# Changing a minibinder against the Wolinella succinogenes L-asparaginase N-terminal domain-containing protein

Target sequence: MITVINTGGTFNKIYDKVKGELVIYPNCDVIEEVIAKSFYNNIDLRVTGLIYKDSLYMNDEDRAELLKKLELVQTRDVVVVHGTDTMDVSAEYIRTHAPHIAASKRIIFTGAMKPYTIEPAEATSNLTLAIGFLLYAEPKSGIYVAMNGVLGEAEKIVKDRTSGKFIFA

Starting binder sequence: QIFEIRSRDDLLAFLDSAYERLKARGASDLDLEALEKPIGRLRSGKFSPYELAEAFQSFIYAANALRRQ

Co-folded model of the target and the binder:
């Protein structure tokens, strides 16, 4: 069984006609749609959400809330949908403040740089890669990133700010 | 066991390994063919999110069909 934790990020952005901008709503509707279209309810998944922010606006209080959620979820396997800009900061926060979580769970951070509602393929491929890896590869406990065909331990992967690509560093 | 995917070649190796494991577990010819198509397109140089999504969806479908057997 896998828990999907939605924290927001561009993955979740929807155009708000009143505000005239892309907005992250405090719900899991986008995540639920990707799951329904990708897996046809053939996988036992739990979906929950918190924070609901662009990762550039996340602070240490938000990351502490994410950590508390990780302590409370009963599943070993977790996918965290998160904004790409500070995904590494959140992964490092968990690794340093709760090494017992990193030692007992398999946590994959993923997201998208384009909203699902505008270009669904990136968000779909990243979430399906994260879930498929947990289901099939049987990785060791730890914190991972799965982005655009790249997957590995989070501490080994960075978002290259020149190219916008996730790479091993 | 695969713990990292660093490149397109690594992703294809992961998918090939997954294919061979499903085949060894007795996946049907139809489910294996459905997986072969998106893998073939990825191998032909069309490395895109759409082809990745189809490959992983086909893999998950085939794995679920085996679990129901």
């Amino acid at each position: 069984m896998i828990t999907v934790i939605n924290t927001g990020g561009t993955f979740n952005k929807i155009y708000d006609k009143v505000k005239g901008e892309l907005v992250i709503y405090p719900n899991c509707d986008v995540i639920e749609e990707v799951i329904a279209k990708s897996f046809y309810n053939n996988i036992d998944l739990r979906v929950t959400g918190l924070i609901y922010k662009d990762s550039l606006y996340m602070n240490d209080e938000d990351r502490a809330e994410l950590l508390k959620k990780l302590e409370l979820v009963q599943t070993r396997d977790v996918v965290v949908v998160h904004g790409t800009d500070t995904m590494d900061v959140s992964a490092e926060y968990i690794r340093t403040h709760a090494p017992h979580i990193a030692a007992s769970k398999r946590i994959i951070f993923t997201g998208a740089m384009k909203p699902y509602t505008i270009e669904p393929a990136e968000a779909t491929s990243n979430l399906t890669l994260a879930i498929g890896f947990l289901l099939y590869a049987e990785p060791k406990s730890g914190i991972y990133v799965a982005m655009n065909g790249v997957l590995g331990e989070a501490e080994k992967i960075v978002k290259d700010r020149t190219s916008g690509k996730f790479i091993f560093a | 066991q695969i713990f990292e995917i660093r490149s397109r070649d690594d992703l294809l190796a992961f998918l090939d390994s997954a294919y061979e494991r499903l085949k060894a577990r007795g996946a049907s010819d139809l489910d294996l063919e459905a997986l072969e198509k998106p893998i073939g397109r990825l191998r032909s140089g069309k490395f895109s999110p759409y082809e990745l999504a189809e490959a992983f969806q086909s893999f998950i479908y085939a794995a679920n069909a085996l679990r129901r057997q």

All structures and outcomes here are computed, not measured: each effect comes from comparing how a model rates the predicted interfaces.

## Variant 1

Q: The baseline, meaning the best design so far, is initially the starting binder. Arg6, in its N-terminal loop, rests against the target's Phe168. What does tyrosine in place of Arg6 do?

A: The variant is a much poorer predicted binder, with no reliable placement on the target. A stiff, neutral ring may be unable to stand in for arginine's flexible, charged side chain.

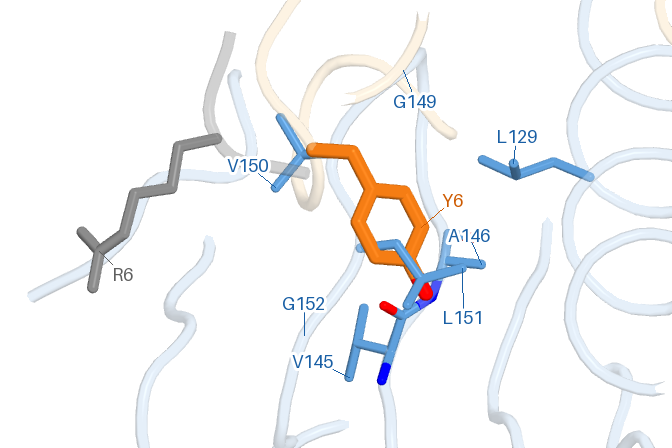
Tyrosine in place of Arg6, overlaid on the baseline pose near target Leu129, Val150 and Leu151, with the old side chain gray, the new one orange and target residues blue. These views use one predicted model apiece and draw its polar contacts as dashes; a bond that most other predictions lack is treated as absent in the text.

## Variant 2

Q: Binder Ile5 touches the target's strand residue Leu151, and their backbones share a hydrogen bond. What follows from valine in place of Ile5, plus isoleucine in place of Arg6, which meets target Phe168?

A: This is a far poorer predicted binder, and its position is uncertain. Valine can keep a backbone hydrogen bond, so losing arginine is the likelier cause, though the changes are not separated.

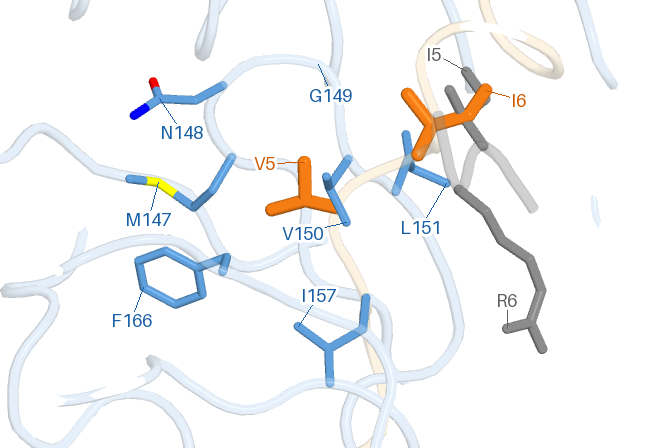
Valine and isoleucine in place of Ile5 and Arg6, overlaid on the baseline pose near target Val150 and Leu151.

## Variant 3

Q: Binder Arg6 lies on target Phe168, while Arg67, in the binder's third helix, grazes target Asn42. How does glutamate in place of both fare?

A: It makes a much poorer predicted binder that finds no dependable pose. Reversing either charge could be responsible.

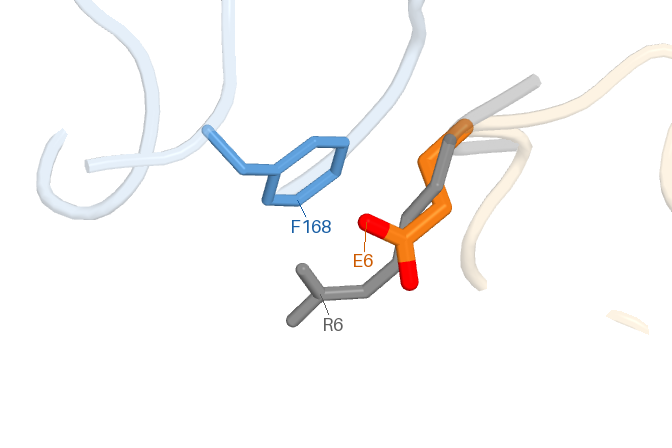
Glutamate in place of Arg6, with target Phe168.

## Variant 4

Q: Phe3, in the binder's N-terminal loop, only brushes target Phe133, Leu151 and Gly152. What happens with threonine in place of Phe3?

A: Predicted binding is about the same, and the baseline stays. Threonine also makes only light contact, while binder Gln1 gains hydrogen bonds to the backbone of target Ala137 and Glu138. The ring apparently contributes little here.

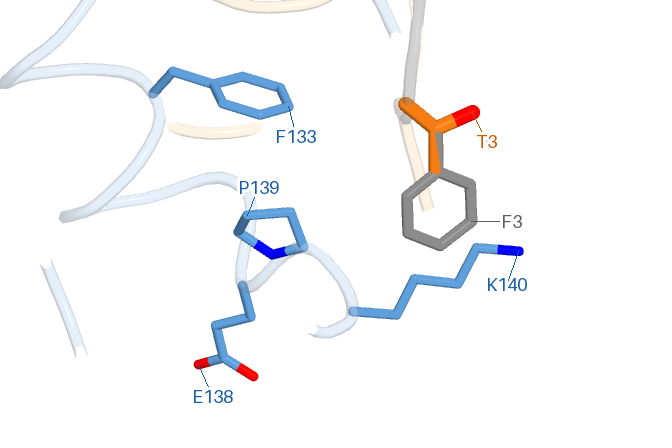
Threonine in place of Phe3, near target Phe133, Glu138 and Pro139.

## Variant 5

Q: Arg21, in the binder's first helix, leans on the target's helical residue Tyr136. What is the effect of histidine in place of Arg21?

A: The variant is a better predicted binder and becomes the baseline. Histidine keeps the tyrosine contact, and binder Ile60 trades target Ile43 for Thr128, Ile131 and Leu135. The compact ring may let the binder settle more closely against the target's helix.

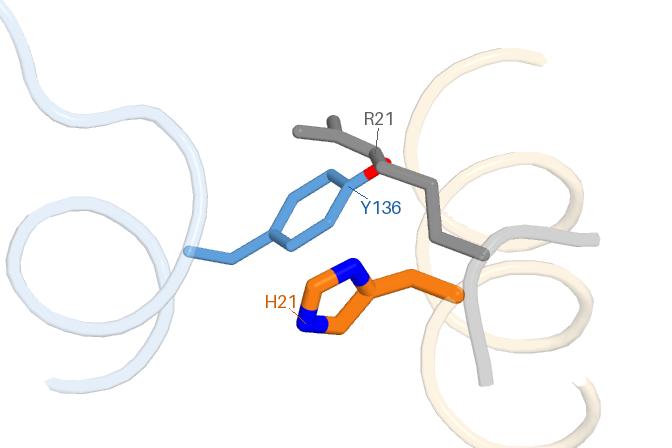
Histidine in place of Arg21, beside target Tyr136.

## Variant 6

Q: Binder Pro49, in the third helix, sits against target Ala121 and Glu122. Does serine in place of Pro49 matter?

A: The variant is an equally good predicted binder, and proline is kept. Serine touches the same residues, suggesting that either small side chain serves.

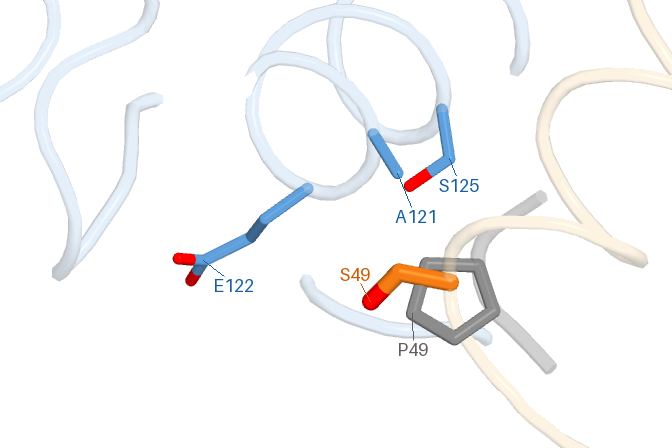
Serine in place of Pro49, near target Ala121, Glu122 and Ser125.

## Variant 7

Q: From the third helix, binder Ile60 fills a largely nonpolar patch formed by target Phe39, Thr128, Ile131, Gly132 and Leu135. What about leucine in place of Ile60?

A: Predicted binding hardly moves, so isoleucine stays. Leucine reaches the same patch except for Leu135, while binder Phe56 picks up target Ser125 and binder Gln57 picks up target Thr124. Similar size and hydrophobicity probably explain the tie.

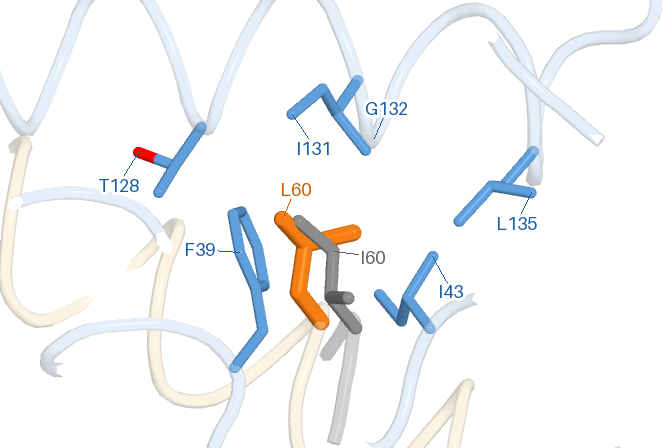
Leucine in place of Ile60, among target Phe39, Thr128, Ile131 and Leu135.

## Variant 8

Q: With binder Ile60 in that same patch, what does phenylalanine in place of Ile60 do?

A: The result is a comparable predicted binder, leaving the baseline unchanged. The ring meets target Phe39, Ile43 and Thr128. Binder Leu52 gains target Ser125, but binder Phe14 loses its packing on target Tyr136 and Ser17 its hydrogen bonds to it. The interface seems to absorb the bulk by shifting.

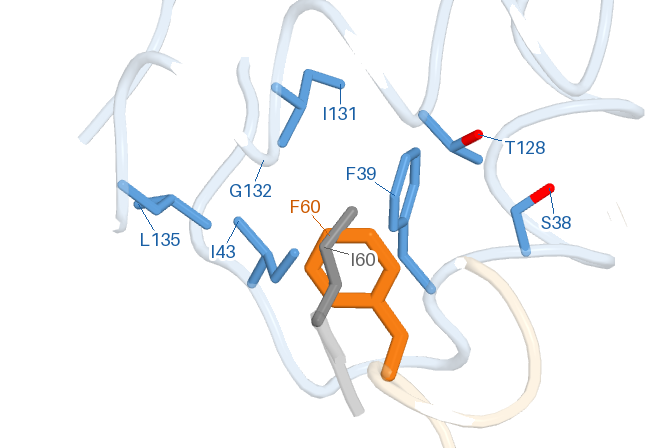
Phenylalanine in place of Ile60, among target Phe39, Ile43 and Thr128.

## Variant 9

Q: Binder Glu4 forms a salt bridge with target Lys156 and touches Phe168. Binder Ser17, in the first helix, nestles against target Tyr136 and hydrogen-bonds to it. What comes of leucine in place of Glu4 and tryptophan in place of Ser17?

A: A far poorer predicted binder results, without a trustworthy pose. Leucine cannot form the salt bridge and tryptophan may crowd the tyrosine, so either could be at fault.

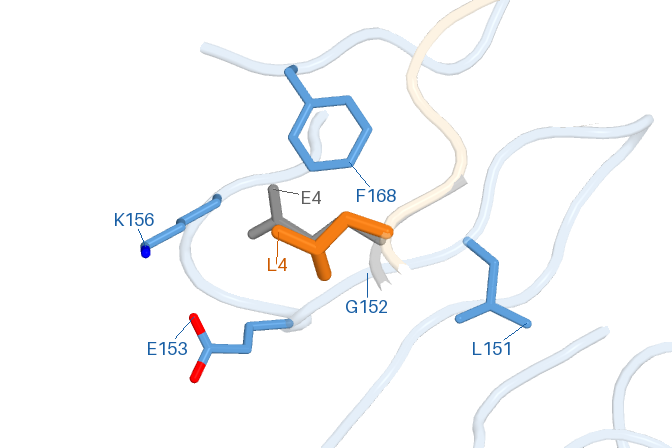
Leucine in place of Glu4, near target Lys156 and Phe168.

## Variant 10

Q: Near the end of the binder's third helix, Arg68 hydrogen-bonds to the backbone of Asn42 in a target loop. How does lysine in place of Arg68 compare?

A: It is neither a better nor a poorer predicted binder, and is not adopted. Lysine merely skims target Asn41 and Asn42, while binder Phe3 gains target Pro139. This peripheral hydrogen bond looks dispensable.

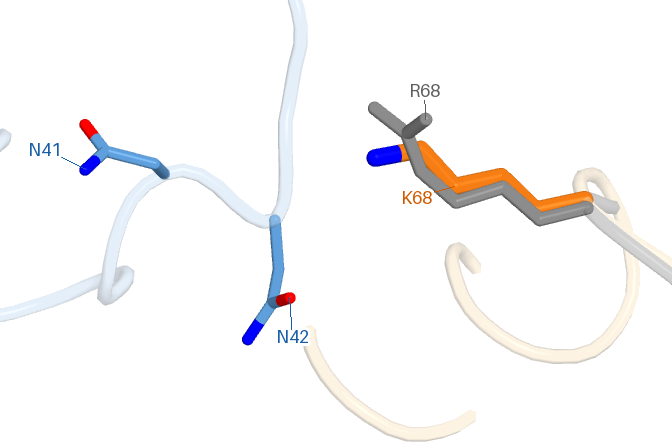
Lysine in place of Arg68, near target Asn41 and Asn42.

## Variant 11

Q: In the third helix, binder Phe56 covers target Thr128 and Leu129, and binder Asn64 lightly touches target Asn42 and Ile43. What happens with isoleucine in place of Phe56 and phenylalanine in place of Asn64?

A: The pair gives a much poorer predicted binder. Ile56 keeps the old partners, Phe64 reaches target Ile43 and Leu135, and binder Leu52 gains target Ser125. These contacts do not explain the drop.

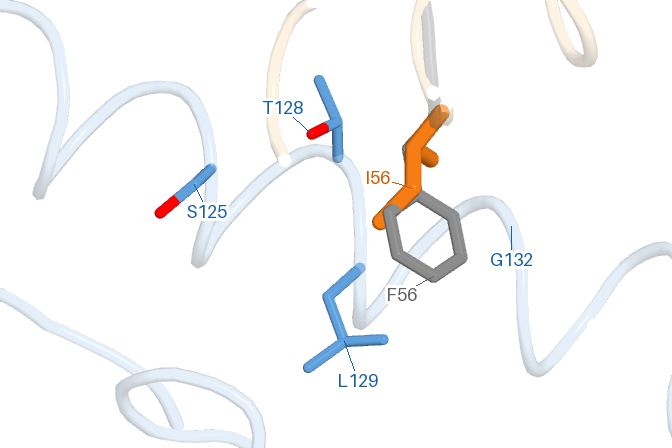
Isoleucine in place of Phe56, near target Thr128 and Leu129.

## Variant 12

Q: Binder Ala63, in the third helix, has no consistent contact with the target. What does isoleucine in place of Ala63 do?

A: It yields a better predicted binder, which takes over as the baseline. Isoleucine reaches target Leu135, and binder Phe3 gains target Pro139. The larger hydrocarbon side chain probably covers nonpolar surface that alanine leaves open.

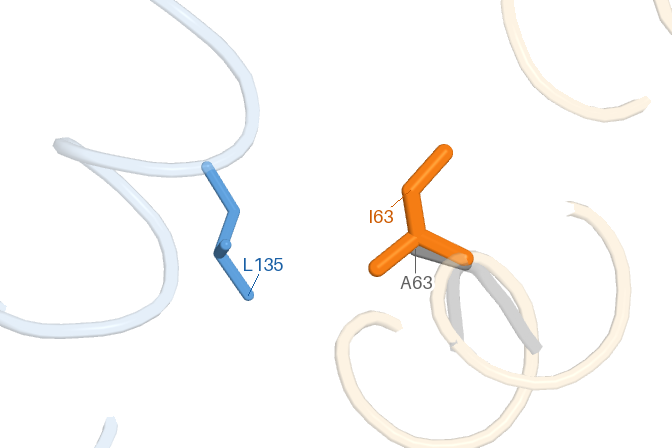
Isoleucine in place of Ala63, beside target Leu135.

## Variant 13

Q: Binder Glu4 pairs with target Lys156 and touches Phe168, while binder Arg67 now grazes target Leu135. How do aspartate in place of Glu4 and isoleucine in place of Arg67 fare?

A: Together they make a far poorer predicted binder with no convincing placement. Aspartate keeps the charge but has less reach, and isoleucine removes a charge; their effects cannot be told apart.

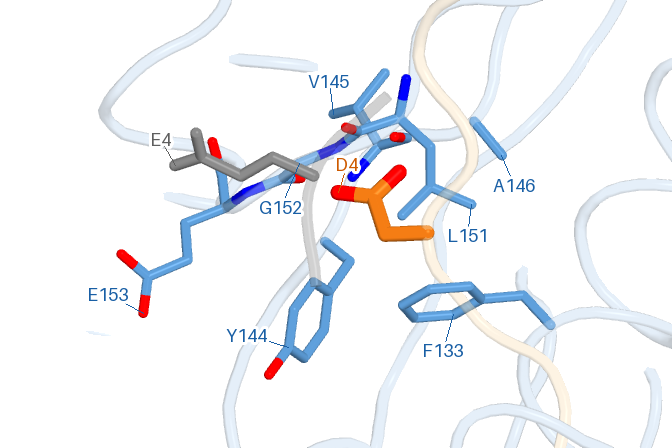
Aspartate in place of Glu4, overlaid on the baseline pose near target Phe133, Tyr144 and Leu151.

## Variant 14

Q: Gln57, in the binder's third helix, hydrogen-bonds to target Ser38 and lies against both it and Thr124. What is the effect of tyrosine in place of Gln57?

A: The variant is a much poorer predicted binder. Tyrosine touches target Ser38 and Tyr40, giving up Thr124 and the hydrogen bond. Its long, rigid ring may fit this space badly.

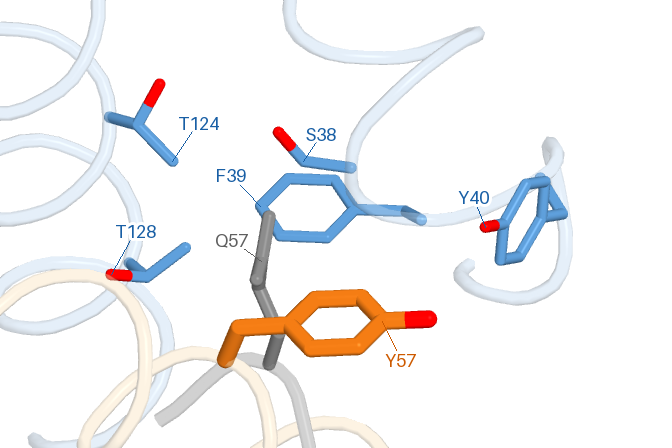
Tyrosine in place of Gln57, near target Ser38, Tyr40 and Thr124.

## Variant 15

Q: Binder Arg6 meets target Phe168, and Ala53, in the binder's third helix, sits against target Thr124 and Ser125. What about threonine in place of both?

A: This variant is a far poorer predicted binder, with its pose unresolved. Losing Arg6 may suffice, so the result says little about position 53.

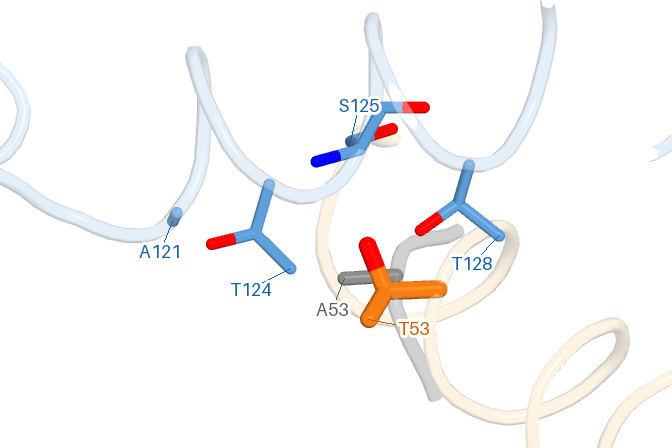
Threonine in place of Ala53, near target Thr124 and Ser125.

## Variant 16

Q: The baseline's Ile63 rests on target Leu135. What follows from threonine in place of Ile63?

A: A much poorer predicted binder emerges. Threonine still touches target Leu135, but binder Phe59 loses target Gly132. Threonine is branched like isoleucine, so its smaller size and polar hydroxyl probably suit this greasy surface less well.

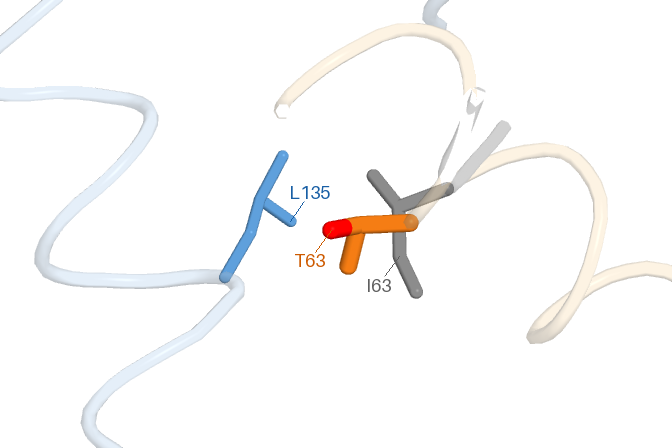
Threonine in place of Ile63, beside target Leu135.

## Variant 17

Q: Binder Ser17 lies against target Tyr136, hydrogen-bonding through both backbone and side chain. What does phenylalanine in place of Ser17 do?

A: It produces a far poorer predicted binder. The hydrogen bonds vanish, and the ring only brushes target Tyr136 and Ala137. Binder Ile2 gains target Lys140 and binder Ile63 gains target Tyr136, while binder Phe3 loses target Pro139. Since variant 8 loses the same bonds harmlessly, bulk is the likelier problem.

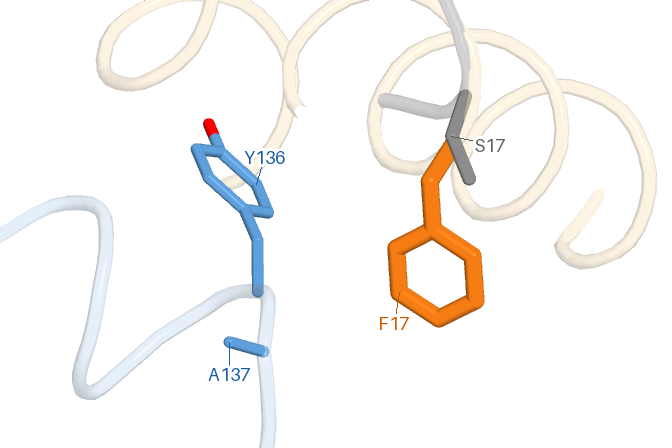
Phenylalanine in place of Ser17, near target Tyr136 and Ala137.

## Variant 18

Q: Binder Arg6 contacts target Phe168, and binder Ser17 bonds to target Tyr136. What happens with leucine in place of Arg6 and alanine in place of Ser17?

A: The outcome is a much poorer predicted binder that cannot be placed with confidence. Every variant lacking Arg6 behaves this way, so alanine may not be to blame.

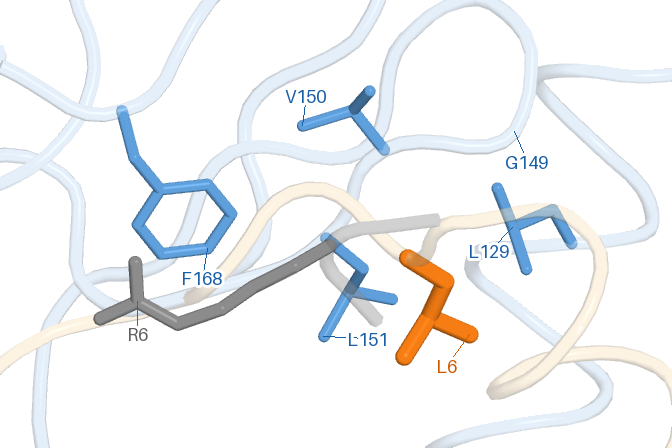
Leucine in place of Arg6, overlaid on the baseline pose near target Val150, Leu151 and Phe168.

## Variant 19

Q: In the third helix, binder Leu52 skims target Ser125 and Gly149, while binder Gln57 touches target Thr124 and hydrogen-bonds to Ser38. How does isoleucine in place of both compare?

A: The variant is a better predicted binder and becomes the baseline. Ile52 settles onto target Ser125, and Ile57 onto target Ser38 and Phe39. The Ser38 hydrogen bond goes, as do binder Glu4's salt bridge to target Lys156 and binder Asn64's bond to the backbone of target Asn42. Closer nonpolar packing plausibly outweighs these losses, though neither change can be credited alone.

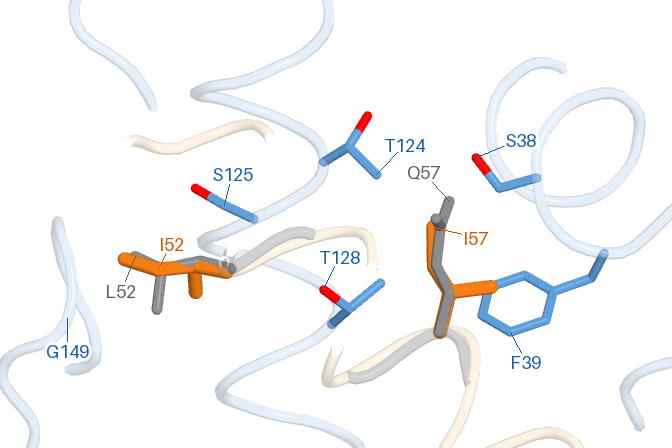
Isoleucine in place of Leu52 and Gln57, near target Ser38, Phe39 and Ser125.

## What the predictions favor

Variant 19 is the best design overall and a far better predicted binder than the start, with a confidently modelled interface. It carries His21, Ile52, Ile57 and Ile63.

Final binder sequence: QIFEIRSRDDLLAFLDSAYEHLKARGASDLDLEALEKPIGRLRSGKFSPYEIAEAFISFIYAINALRRQ

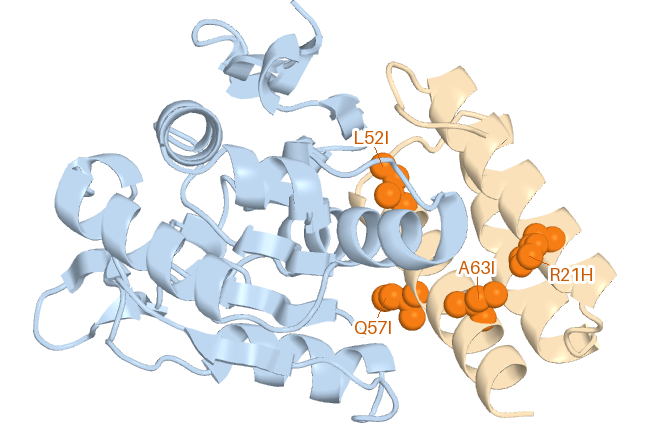
The whole final complex, with the target pale blue, the binder pale orange and side chains that differ from the start as orange spheres.

The binder's third helix supplies a mostly nonpolar face. Phe56 covers target Thr128 and Leu129, Phe59 meets target Gly132 and Tyr136, and position 60 takes isoleucine, leucine or phenylalanine beside target Phe39. The predictions favor isoleucines at 52 and 57 as a pair, and isoleucine over alanine or threonine at 63, although its contact with target Leu135 is not evident in the final complex.

Binder Phe14, Ser17, Ala18 and His21 surround target Tyr136, with small serine favored over phenylalanine at 17 and histidine over arginine at 21. In the binder's loop, Ile5 pairs backbones with target Leu151, while Glu4 and Arg6 lie on target Phe168. Binder positions 3, 49 and 68 tolerate the substitutions tried.

The predictions argue against replacing the binder's Arg6, putting bulky rings at 17 or 57, or placing polar threonine at 63. Replacing Glu4 or Phe56 also looks risky, though neither is tested alone.